The starting design is a minibinder of 66 residues that meets its target, a CinA family protein from Actinomycetes, with one helix and one strand. All structures and binding outcomes described here are computed, not measured.

Target sequence: MNSTRCTDVAALIAERATRLGIRIGCAESLTSGSIAQYLGAAPGAADWFAGGIIAYADDVKFRVLKVQPGPVVTARTAAEMAAGAAALLRVHHAIAVTGVGGPGPAEGKPAGTVYVGLATCARSSAIEIQVGGDPEDVVATTTFIALRLLLARLGGAEAAADLHHDETASRPQDEAPVPAPMLSRGQPVG

Starting binder: DDDDDDEEFLEAIIELLRDYARENNEDHELSFRYLVFDPDDPDAFTFVEVVVEGDDDDFPTVRREV

Co-folded model of the target and the binder:
């Protein structure tokens, strides 16, 4: 549903991460790698995207990301997943998601309960929201919201540097990053 | 941590979720929580709870920390 918007947001993240000289990583549960897929397909990803951890099983969250054992559909787990990914991947910013894709509830929380965690080396935070739709909608919406929140987190630094604000419409890119070799996307059968 | 990066970030969240609520919720409302964890105490956090409305002149109704 929002795949074109996710591609556009990821391209903005790529431009900003490249300009700022920062590295980014992620950790995913219910989205199963969708966030990493958009980030990895964005321009120049080898220079700024360190990778992601698909911590679908609770045990993987505890062991790999150092999340404290306990309930995993919580704001604390999302923040700890992000902090664990930031430490493991050695990145400036990490984003993580956990939640209930549905159709049934989990941990006493209804389908559509989503937590998005954000972390740097010094700080972690989380957003708690409810989104609608069937499981596919929840996953797609969570992916889009996570990418937008990551972009917004990077914008705080750019807003502070307002004197360098880029008006974008005026630059031609003669050596535009080659969009991708023809096979880096859309291998329909694999 | 000096400037209010969180204020700009919170405004971006509000805009994003206002559009979502207008397009997806029957009453055009959505509430969300934004939590910041204490680096010195893993059980401690503060949070802001925000109600977002899709009306034209809407501002967040409630912001509070705990």
């Amino acid at each position: 549903m929002n795949s074109t918007r996710c591609t556009d947001v990821a391209a903005l993240i790529a431009e900003r991460a490249t300009r700022l000289g920062i590295r980014i990583g992620c950790a995913e549960s219910l989205t199963s790698g969708s966030i990493a897929q958009y980030l990895g397909a964005a321009p120049g990803a080898a220079d700024w995207f360190a990778g992601g951890i698909i911590a679908y099983a609770d045990d993987v969250k505890f062991r790999v990301l150092k999340v404290q054992p306990g309930p995993v559909v919580t704001a604390r787990t999302a923040a700890e997943m992000a902090a664990g990914a930031a430490a493991l991947l050695r990145v400036h910013h990490a984003i993580a998601v956990t939640g209930v894709g549905g159709p049934g509830p989990a941990e006493g929380k209804p389908a559509g309960t989503v937590y998005v965690g954000l972390a740097t080396c010094a700080r972690s935070s989380a957003i708690e929201i409810q989104v609608g739709g069937d499981p596919e909608d929840v996953v797609a919406t969570t992916t889009f919201i996570a990418l937008r929140l990551l972009l917004a987190r990077l914008g705080g630094a750019e807003a502070a540097a307002d004197l360098h604000h880029d008006e974008t419409a005026s630059r031609p890119q003669d050596e535009a990053p080659v969009p991708a070799p023809m096979l880096s996307r859309g291998q329909p059968v694999g | 941590d000096d400037d209010d990066d969180d204020e700009e970030f919170l405004e971006a969240i509000i805009e994003l979720l206002r559009d979502y609520a207008r397009e997806n919720n029957e009453d055009h409302e959505l509430s969300f929580r934004y939590l910041v964890f204490d680096p010195d105490d893993p059980d401690a956090f503060t949070f802001v709870e925000v109600v977002v409305e899709g009306d034209d002149d809407d501002f967040p109704t409630v912001r509070r920390e705990v």

Along the binder's helix, Phe9, Ile13 and Leu16 cover a hydrophobic patch that includes target Leu118, Ile127, Ile145 and Leu149, while Tyr20 reaches target Val131 and Thr141. The binder's strand pairs with a target strand, its Arg33, Leu35 and Phe37 making backbone hydrogen bonds to Glu128, Ala126 and Ser124, respectively. At the edges, binder Asp6 forms salt bridges with target Arg123 and Arg153, and binder Asp43 with target Arg76.

Each trial makes several swaps in the binder and is compared with the reference, the best design so far.

## Trial 1: positions 8, 34 and 37

Swapping Glu8 to Arg, Tyr34 to Phe and Phe37 to Tyr leaves a far weaker predicted binder. Glu8 only grazes the target, Tyr34 hydrogen-bonds to target Arg153, and Phe37 lies against target Ala75, Arg76 and Ala79. The variant has no reliable placement, so contacts cannot show which swap is responsible.

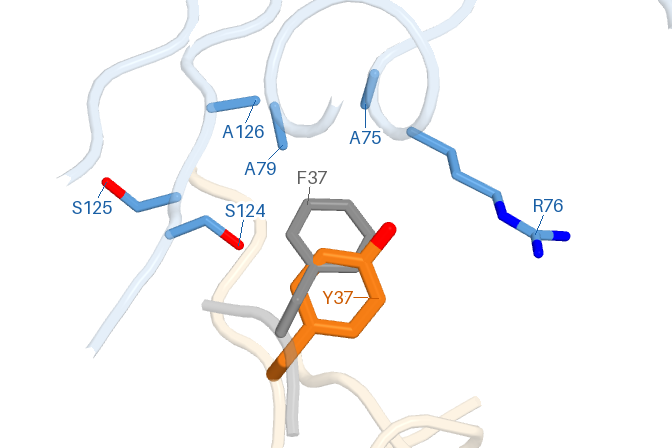
Phe37 to Tyr, laid onto the reference pose near target Ala75, Arg76 and Ala79, with the old side chain gray, the new one orange and target residues blue. Throughout, dashed lines are the polar contacts of just the one model drawn; the text follows the consensus of the predictions, so the two can differ.

## Trial 2: positions 16, 34 and 35

Leu16 to Val, Tyr34 to Phe and Leu35 to Tyr are assessed together, and the predicted verdict is a gain. Tyr35 keeps the strand pairing, packs against target Ala126 as well as Ala75, and hydrogen-bonds to target Glu128. Phe34 gives up the bond to target Arg153 but still covers Ser125 and Ile127. The smaller Val16 releases target Ile145, which binder Tyr20 picks up, and binder Asp19 gains a salt bridge to target Arg148.

Tyrosine plausibly suits position 35 because its ring covers small nonpolar residues while its hydroxyl reaches a carboxylate, though its contribution is not isolated. All three swaps enter the reference.

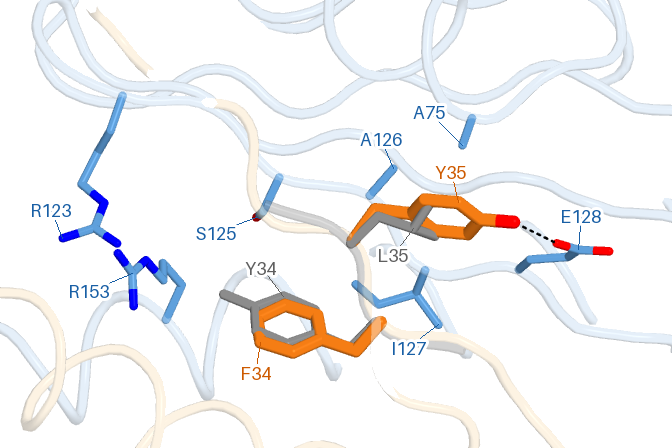
Leu35 to Tyr and Tyr34 to Phe beside target Ala75, Ser125, Ala126, Ile127 and Glu128.

## Trial 3: positions 5, 23 and 32

On this prediction, Asp5 to Ser, Glu23 to Leu and Phe32 to Tyr would make binding much weaker. Leucine cannot keep Glu23's salt bridge to target Arg5, and Ser5 loses a faint contact with target Arg153. Tyr32 settles against target Ile129 as binder Leu17 leaves it. Removing two acids beside arginines may cost more than this exchange returns.

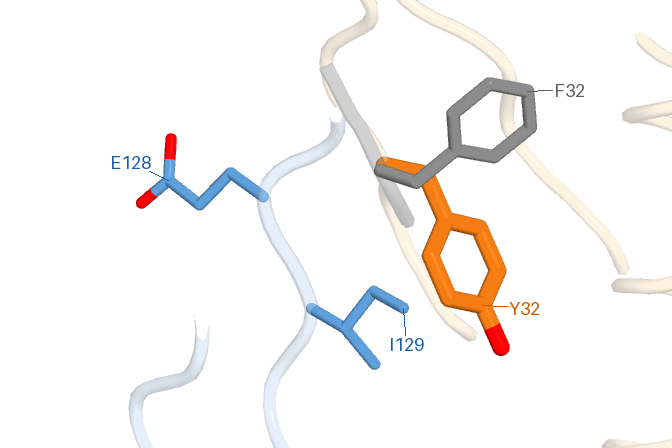
Phe32 to Tyr near target Glu128 and Ile129, with the old binder laid onto the new pose.

## Trial 4: positions 20, 31 and 33

The binder with Tyr20 to Ile, Ser31 to Trp and Arg33 to Asn is predicted to underperform the reference. Ile20 moves to target Phe144 and Leu183, abandoning tyrosine's packing and its hydrogen bond to the target Gly132 backbone. Asn33 still pairs with target Glu128, and Trp31 finds no lasting partner. The binder shifts and its Phe9 and Leu17 lose contacts, suggesting a less well seated helix.

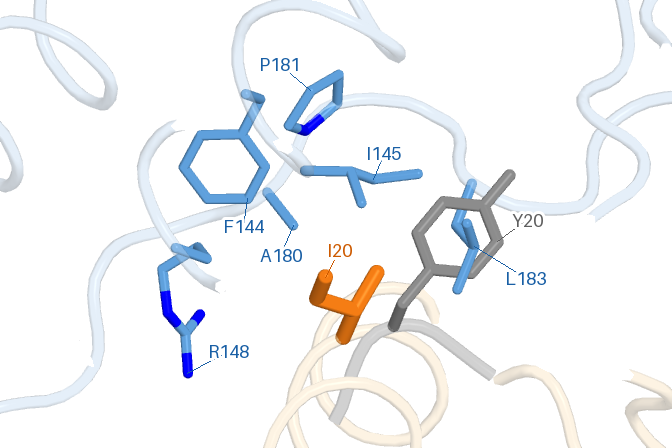
Tyr20 to Ile near target Phe144, Ile145 and Leu183, with the old binder laid onto the new pose.

## Trial 5: positions 9, 32 and 34

Swapping Phe9 to Met, Phe32 to Tyr and Phe34 to Tyr leaves a much poorer predicted binder. Met9 keeps target Leu118 and reaches Leu149 but loses Ile127, Ala152 and Arg153; a flexible chain probably fills this site less well than a ring. Tyr32 again meets target Ile129 while binder Leu17 withdraws. The restored Tyr34 does not recover its bond to target Arg153.

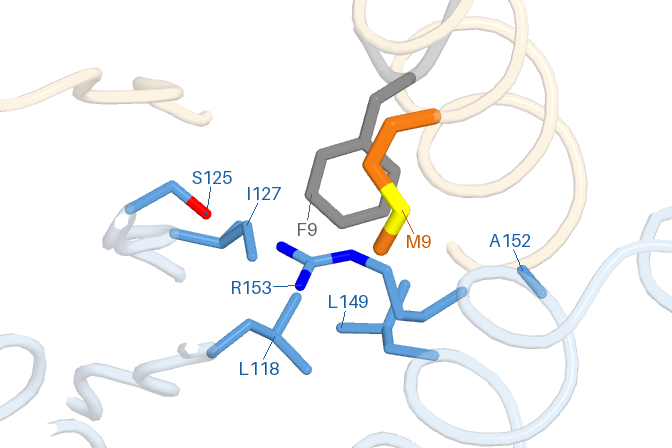
Phe9 to Met among target Leu118, Ile127, Leu149, Ala152 and Arg153.

## Trial 6: positions 2, 35 and 43

For Asp2 to Asn, Tyr35 to Val and Asp43 to Glu, the computed verdict is a loss. Asn2 still touches target Arg123, but without a salt bridge. Val35 retains the backbone pairing but loses the packing on target Ala126 and the bond to Glu128. In the shifted pose, Glu43 only brushes target Arg76, a reminder that a salt bridge needs geometry as well as charge.

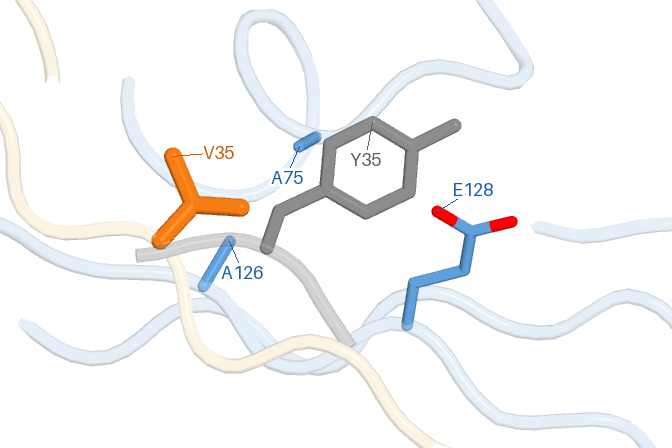
Tyr35 to Val beside target Ala75, Ala126 and Glu128.

## Trial 7: positions 9, 30 and 35

Phe9 to Asn, Leu30 to Ala and Tyr35 to Phe would, on this prediction, weaken binding. The small, polar Asn9 leaves the hydrophobic patch and keeps only target Arg153. Phe35 packs as tyrosine does but has no hydroxyl for target Glu128, which gains a salt bridge to binder Arg33. Ala30 loses only a marginal contact, so the two ring positions are the likelier causes.

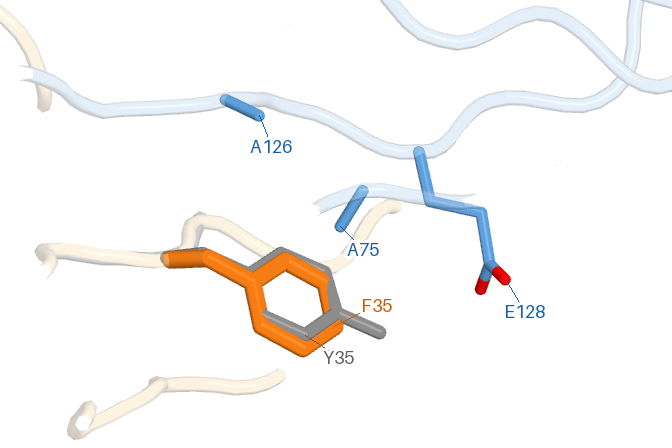
Tyr35 to Phe beside target Ala75, Ala126 and Glu128.

## Trial 8: positions 6, 12 and 37

The binder with Asp6 to Arg, Ala12 to Met and Phe37 to Lys is expected to fall far short of the reference. Arg6 forfeits the salt bridge to target Arg123. Lys37 loses both the ring's packing and the backbone bond to target Ser124. Both swaps put positive charge near target arginines, probably a poor match. The binder shifts, and new contacts from its Met12 to target Ala152 and Gly156, and its Phe45 to target Arg76 and Ala79, do not compensate.

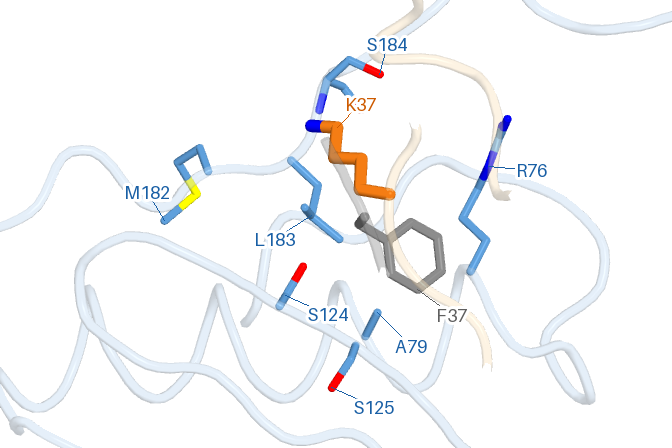
Phe37 to Lys near target Arg76, Ala79, Ser124 and Ser125.

## Trial 9: positions 8, 9 and 23

Swapping Glu8 to Asp, Phe9 to Leu and Glu23 to Ser leaves a weaker predicted binder. Asp8 sits near the like charge of target Glu158, and Ser23 cannot keep the salt bridge to target Arg5. Leu9 holds target Leu118 and Arg153 but not Ile127 or Ala152, suggesting that hydrophobicity alone does not replace the ring's breadth.

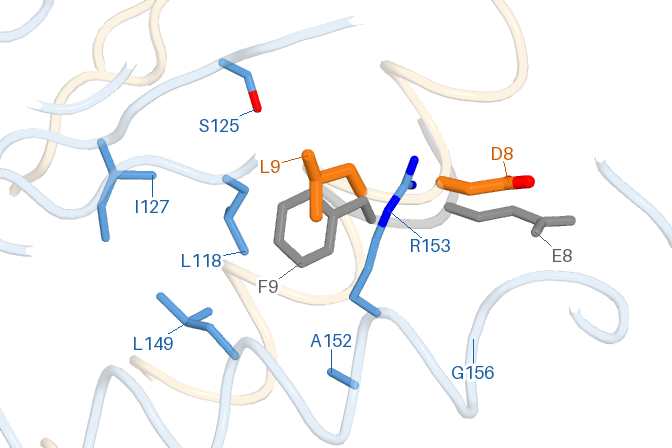
Phe9 to Leu and Glu8 to Asp near target Leu118, Ile127, Ala152, Arg153 and Gly156.

## Trial 10: positions 16, 17 and 45

With Val16 to Trp, Leu17 to Met and Phe45 to Tyr, the predicted verdict is a loss. Trp16 reaches target Phe144 and Ile145 but leaves Leu149, and Met17 keeps target Ile129 while losing Ile145. Position 45 stays clear of the target. The bulky indole may displace the helix, since the pose moves, binder Ile13 loses target Ile127, and binder Asp19 loses its salt bridge to target Arg148.

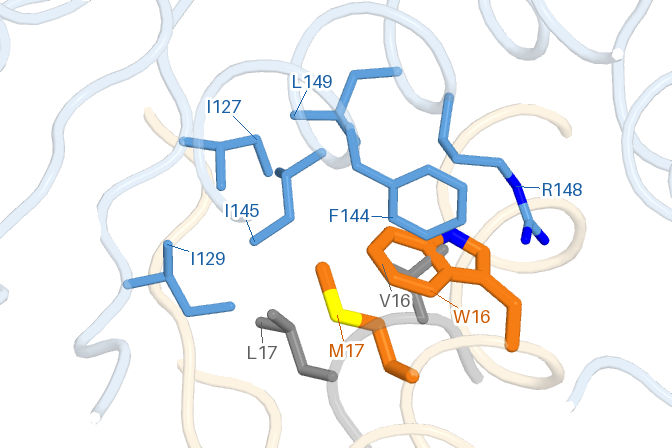
Val16 to Trp and Leu17 to Met near target Ile129, Phe144, Ile145, Arg148 and Leu149.

## Trial 11: positions 12, 35 and 37

On this prediction, Ala12 to Val, Tyr35 to Arg and Phe37 to Val would make binding far weaker. No dependable pose emerges, so there are no new contacts to compare. Ala12 is marginal in the reference, making the removal of both rings beside target Ala75 the more plausible cause.

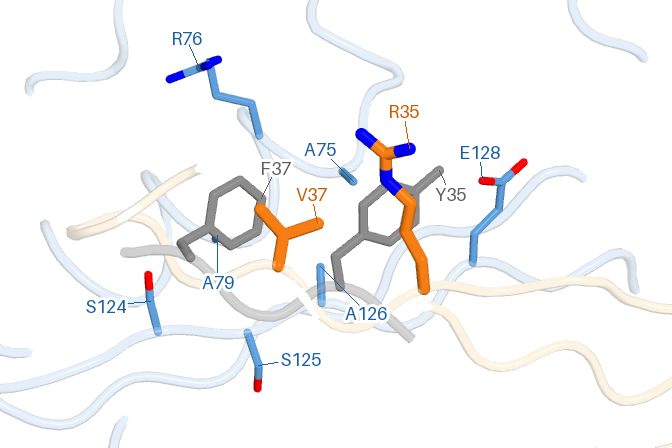
Phe37 to Val and Tyr35 to Arg, laid onto the reference pose near target Ala75, Arg76, Ala79 and Glu128.

## Trial 12: positions 30, 33 and 43

The binder with Leu30 to His, Arg33 to Gln and Asp43 to Val is predicted to trail the reference badly. His30 loses a faint touch on target Gln130, while Gln33 preserves the pairing and packing with target Glu128. Val43 cannot form the salt bridge to target Arg76. That loss may contribute, as may a shift that draws binder Phe9 off target Ile127 and binder Leu17 off target Ile145.

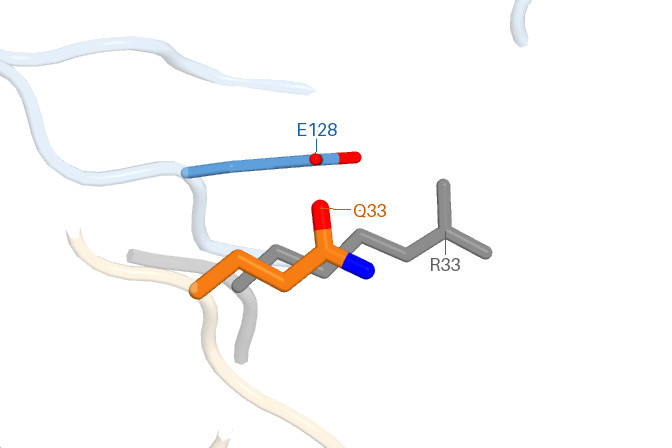
Arg33 to Gln beside target Glu128.

## Trial 13: positions 30, 42 and 45

Swapping Leu30 to Pro, Pro42 to Val and Phe45 to Leu leaves a far weaker predicted binder. Val42 loses the backbone hydrogen bond that Pro42 makes to target Arg76, and neither Pro30 nor Leu45 contacts the target steadily. These changes hardly explain so large a drop. Adding a proline to a strand and removing one from a loop may disturb the binder's own shape.

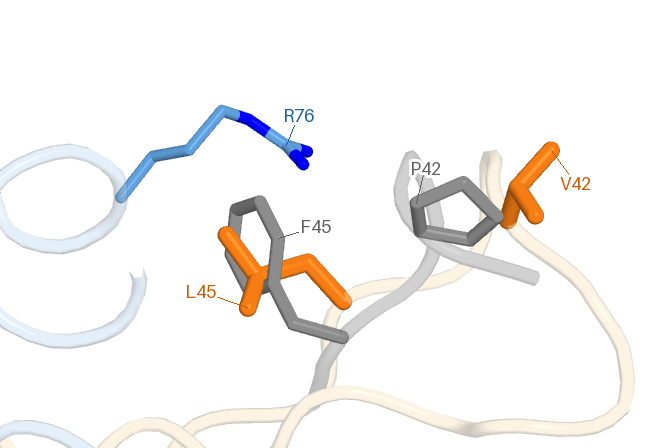
Pro42 to Val and Phe45 to Leu, shown with target Arg76.

## Trial 14: positions 23, 32 and 43

For Glu23 to Pro, Phe32 to Lys and Asp43 to Gln, the computed verdict is a heavy loss. The salt bridges to target Arg5 and Arg76 both disappear, and proline may also distort the helix. Lys32 lies against target Glu128 and Ile129, but in the altered pose binder Leu17 loses target Ile129 and Ile145.

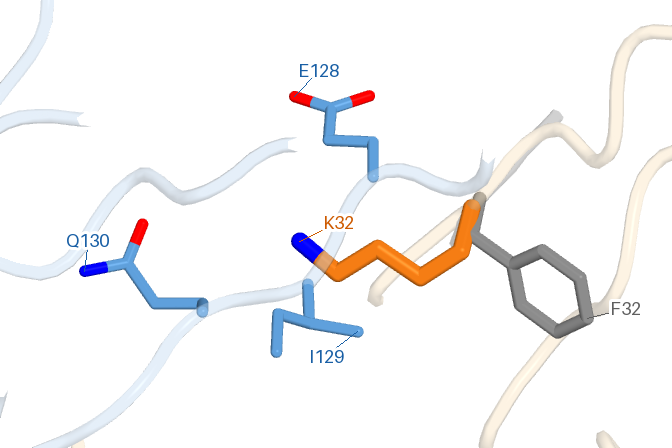
Phe32 to Lys near target Glu128, Ile129 and Gln130, with the old binder laid onto the new pose.

## Trial 15: positions 35, 43 and 45

Tyr35 to Arg, Asp43 to Thr and Phe45 to Tyr would, on this prediction, weaken binding greatly. Arg35 keeps only the backbone bond to target Ala126, losing the ring's packing and forming no salt bridge with nearby Glu128. Thr43 lets go of target Arg76, and Tyr45 again finds no partner. Strand pairing alone appears insufficient here.

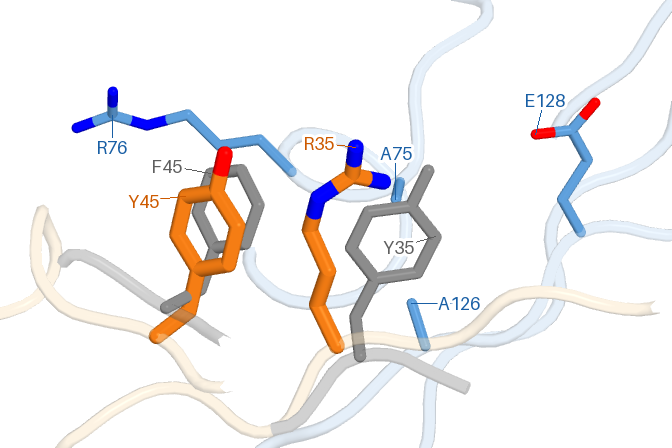
Tyr35 to Arg and Phe45 to Tyr, shown with target Ala75, Arg76, Ala126 and Glu128.

## Trial 16: positions 2, 17 and 37

The binder with Asp2 to Tyr, Leu17 to Phe and Phe37 to Tyr is predicted to roughly match the reference, which is retained. Phe17 extends leucine's coverage of target Ile129 and Ile145 to Ile127 and Leu149. Tyr2 leaves target Arg123, but binder Asp3 takes over the salt bridge. As the pose shifts, binder Tyr20 loses target Val131 and Gly132, perhaps offsetting the new packing.

Tyr37 keeps most of phenylalanine's contacts and hydrogen-bonds to the target Arg76 backbone. With both Tyr37 and Phe34 now tolerated, Glu8 to Arg becomes the main suspect in trial 1, although the backgrounds differ.

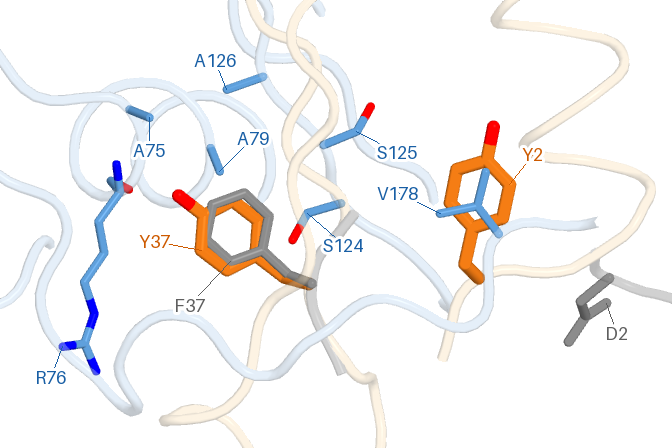
Phe37 to Tyr and Asp2 to Tyr, shown with target Ala75, Arg76, Ala79 and Ser124, with the old binder laid onto the new pose.

## Trial 17: positions 2, 17 and 58

Swapping Asp2 to Phe, Leu17 to Phe and Asp58 to Val leaves a stronger predicted binder. Phe17 again spans target Ile127, Ile129, Ile145 and Leu149. The pose adjusts, bringing binder Phe32 onto target Ile127 in place of Phe9, and binder Asp3 onto target Arg123, while binder Tyr20 again leaves target Val131 and Gly132. Neither Phe2 nor Val58 has a steady target contact.

Fuller hydrophobic packing is a reasonable explanation, but trial 16 also contains Phe17 and only draws level. The differences at positions 2, 37 or 58 must matter too, in ways the contacts leave unclear. All three swaps are carried forward.

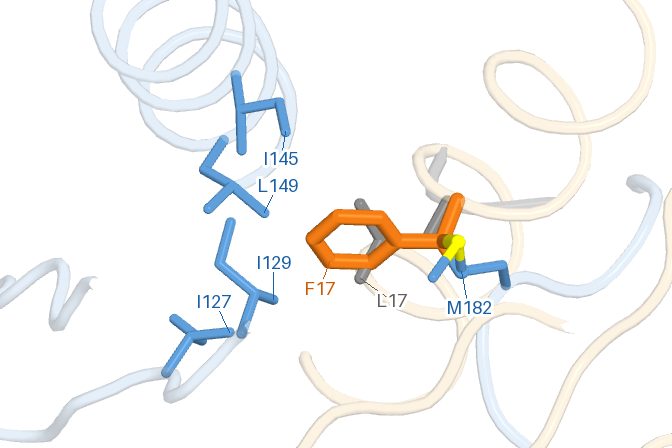
Leu17 to Phe among target Ile127, Ile129, Ile145 and Leu149, with the old binder laid onto the new pose.

## The resulting design

The design from trial 17 is the best overall, with a confidently modelled interface and far better predicted binding than the start. It carries Asp2 to Phe, Leu16 to Val, Leu17 to Phe, Tyr34 to Phe, Leu35 to Tyr and Asp58 to Val.

Final binder: DFDDDDEEFLEAIIEVFRDYARENNEDHELSFRFYVFDPDDPDAFTFVEVVVEGDDDVFPTVRREV

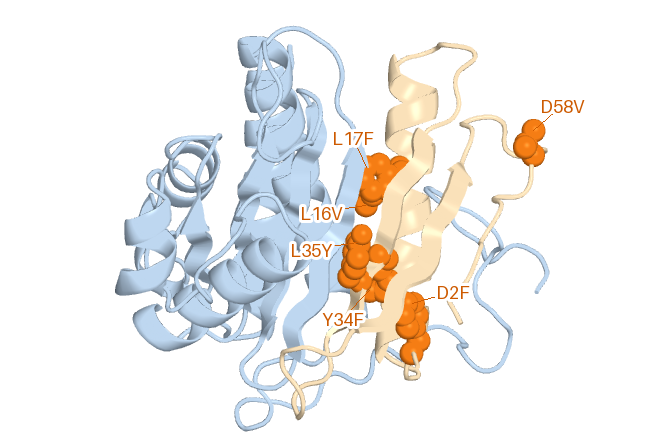
The whole final complex, with the target pale blue, the binder pale orange and side chains that differ from the start as orange spheres.

## What the target wants

Because every trial combines swaps, these preferences are inferred from patterns. On the binder's helix, the predictions favor broad hydrophobic coverage of target Leu118, Ile127, Ile129, Ile145 and Leu149: Phe9 and Phe17, with Ile13 and a compact Val16 between them. Tyr20 extends this surface to target Thr141 and Phe144.

On the binder's strand, they favor backbone pairing through positions 33, 35 and 37, supported by rings. Phe34 covers target Ile127, Tyr35 offers packing and a hydroxyl for target Glu128, and Phe37, or possibly Tyr, fits against target Ala75, Arg76 and Ala79.

At the rim, they favor acids facing the target's arginines: binder Asp3 and Asp6 for Arg123, Asp5 for Arg153, Asp19 for Arg148, Glu23 for Arg5 and Asp43 for Arg76. They disfavor replacing Asp43, even with Glu, or removing the charge at 23. The other changes to avoid, on these predictions, are losing the rings at 9, 20, 35 or 37, adding bulk at 16, placing positive charge beside the target's arginines, and introducing proline into the binding helix or strand.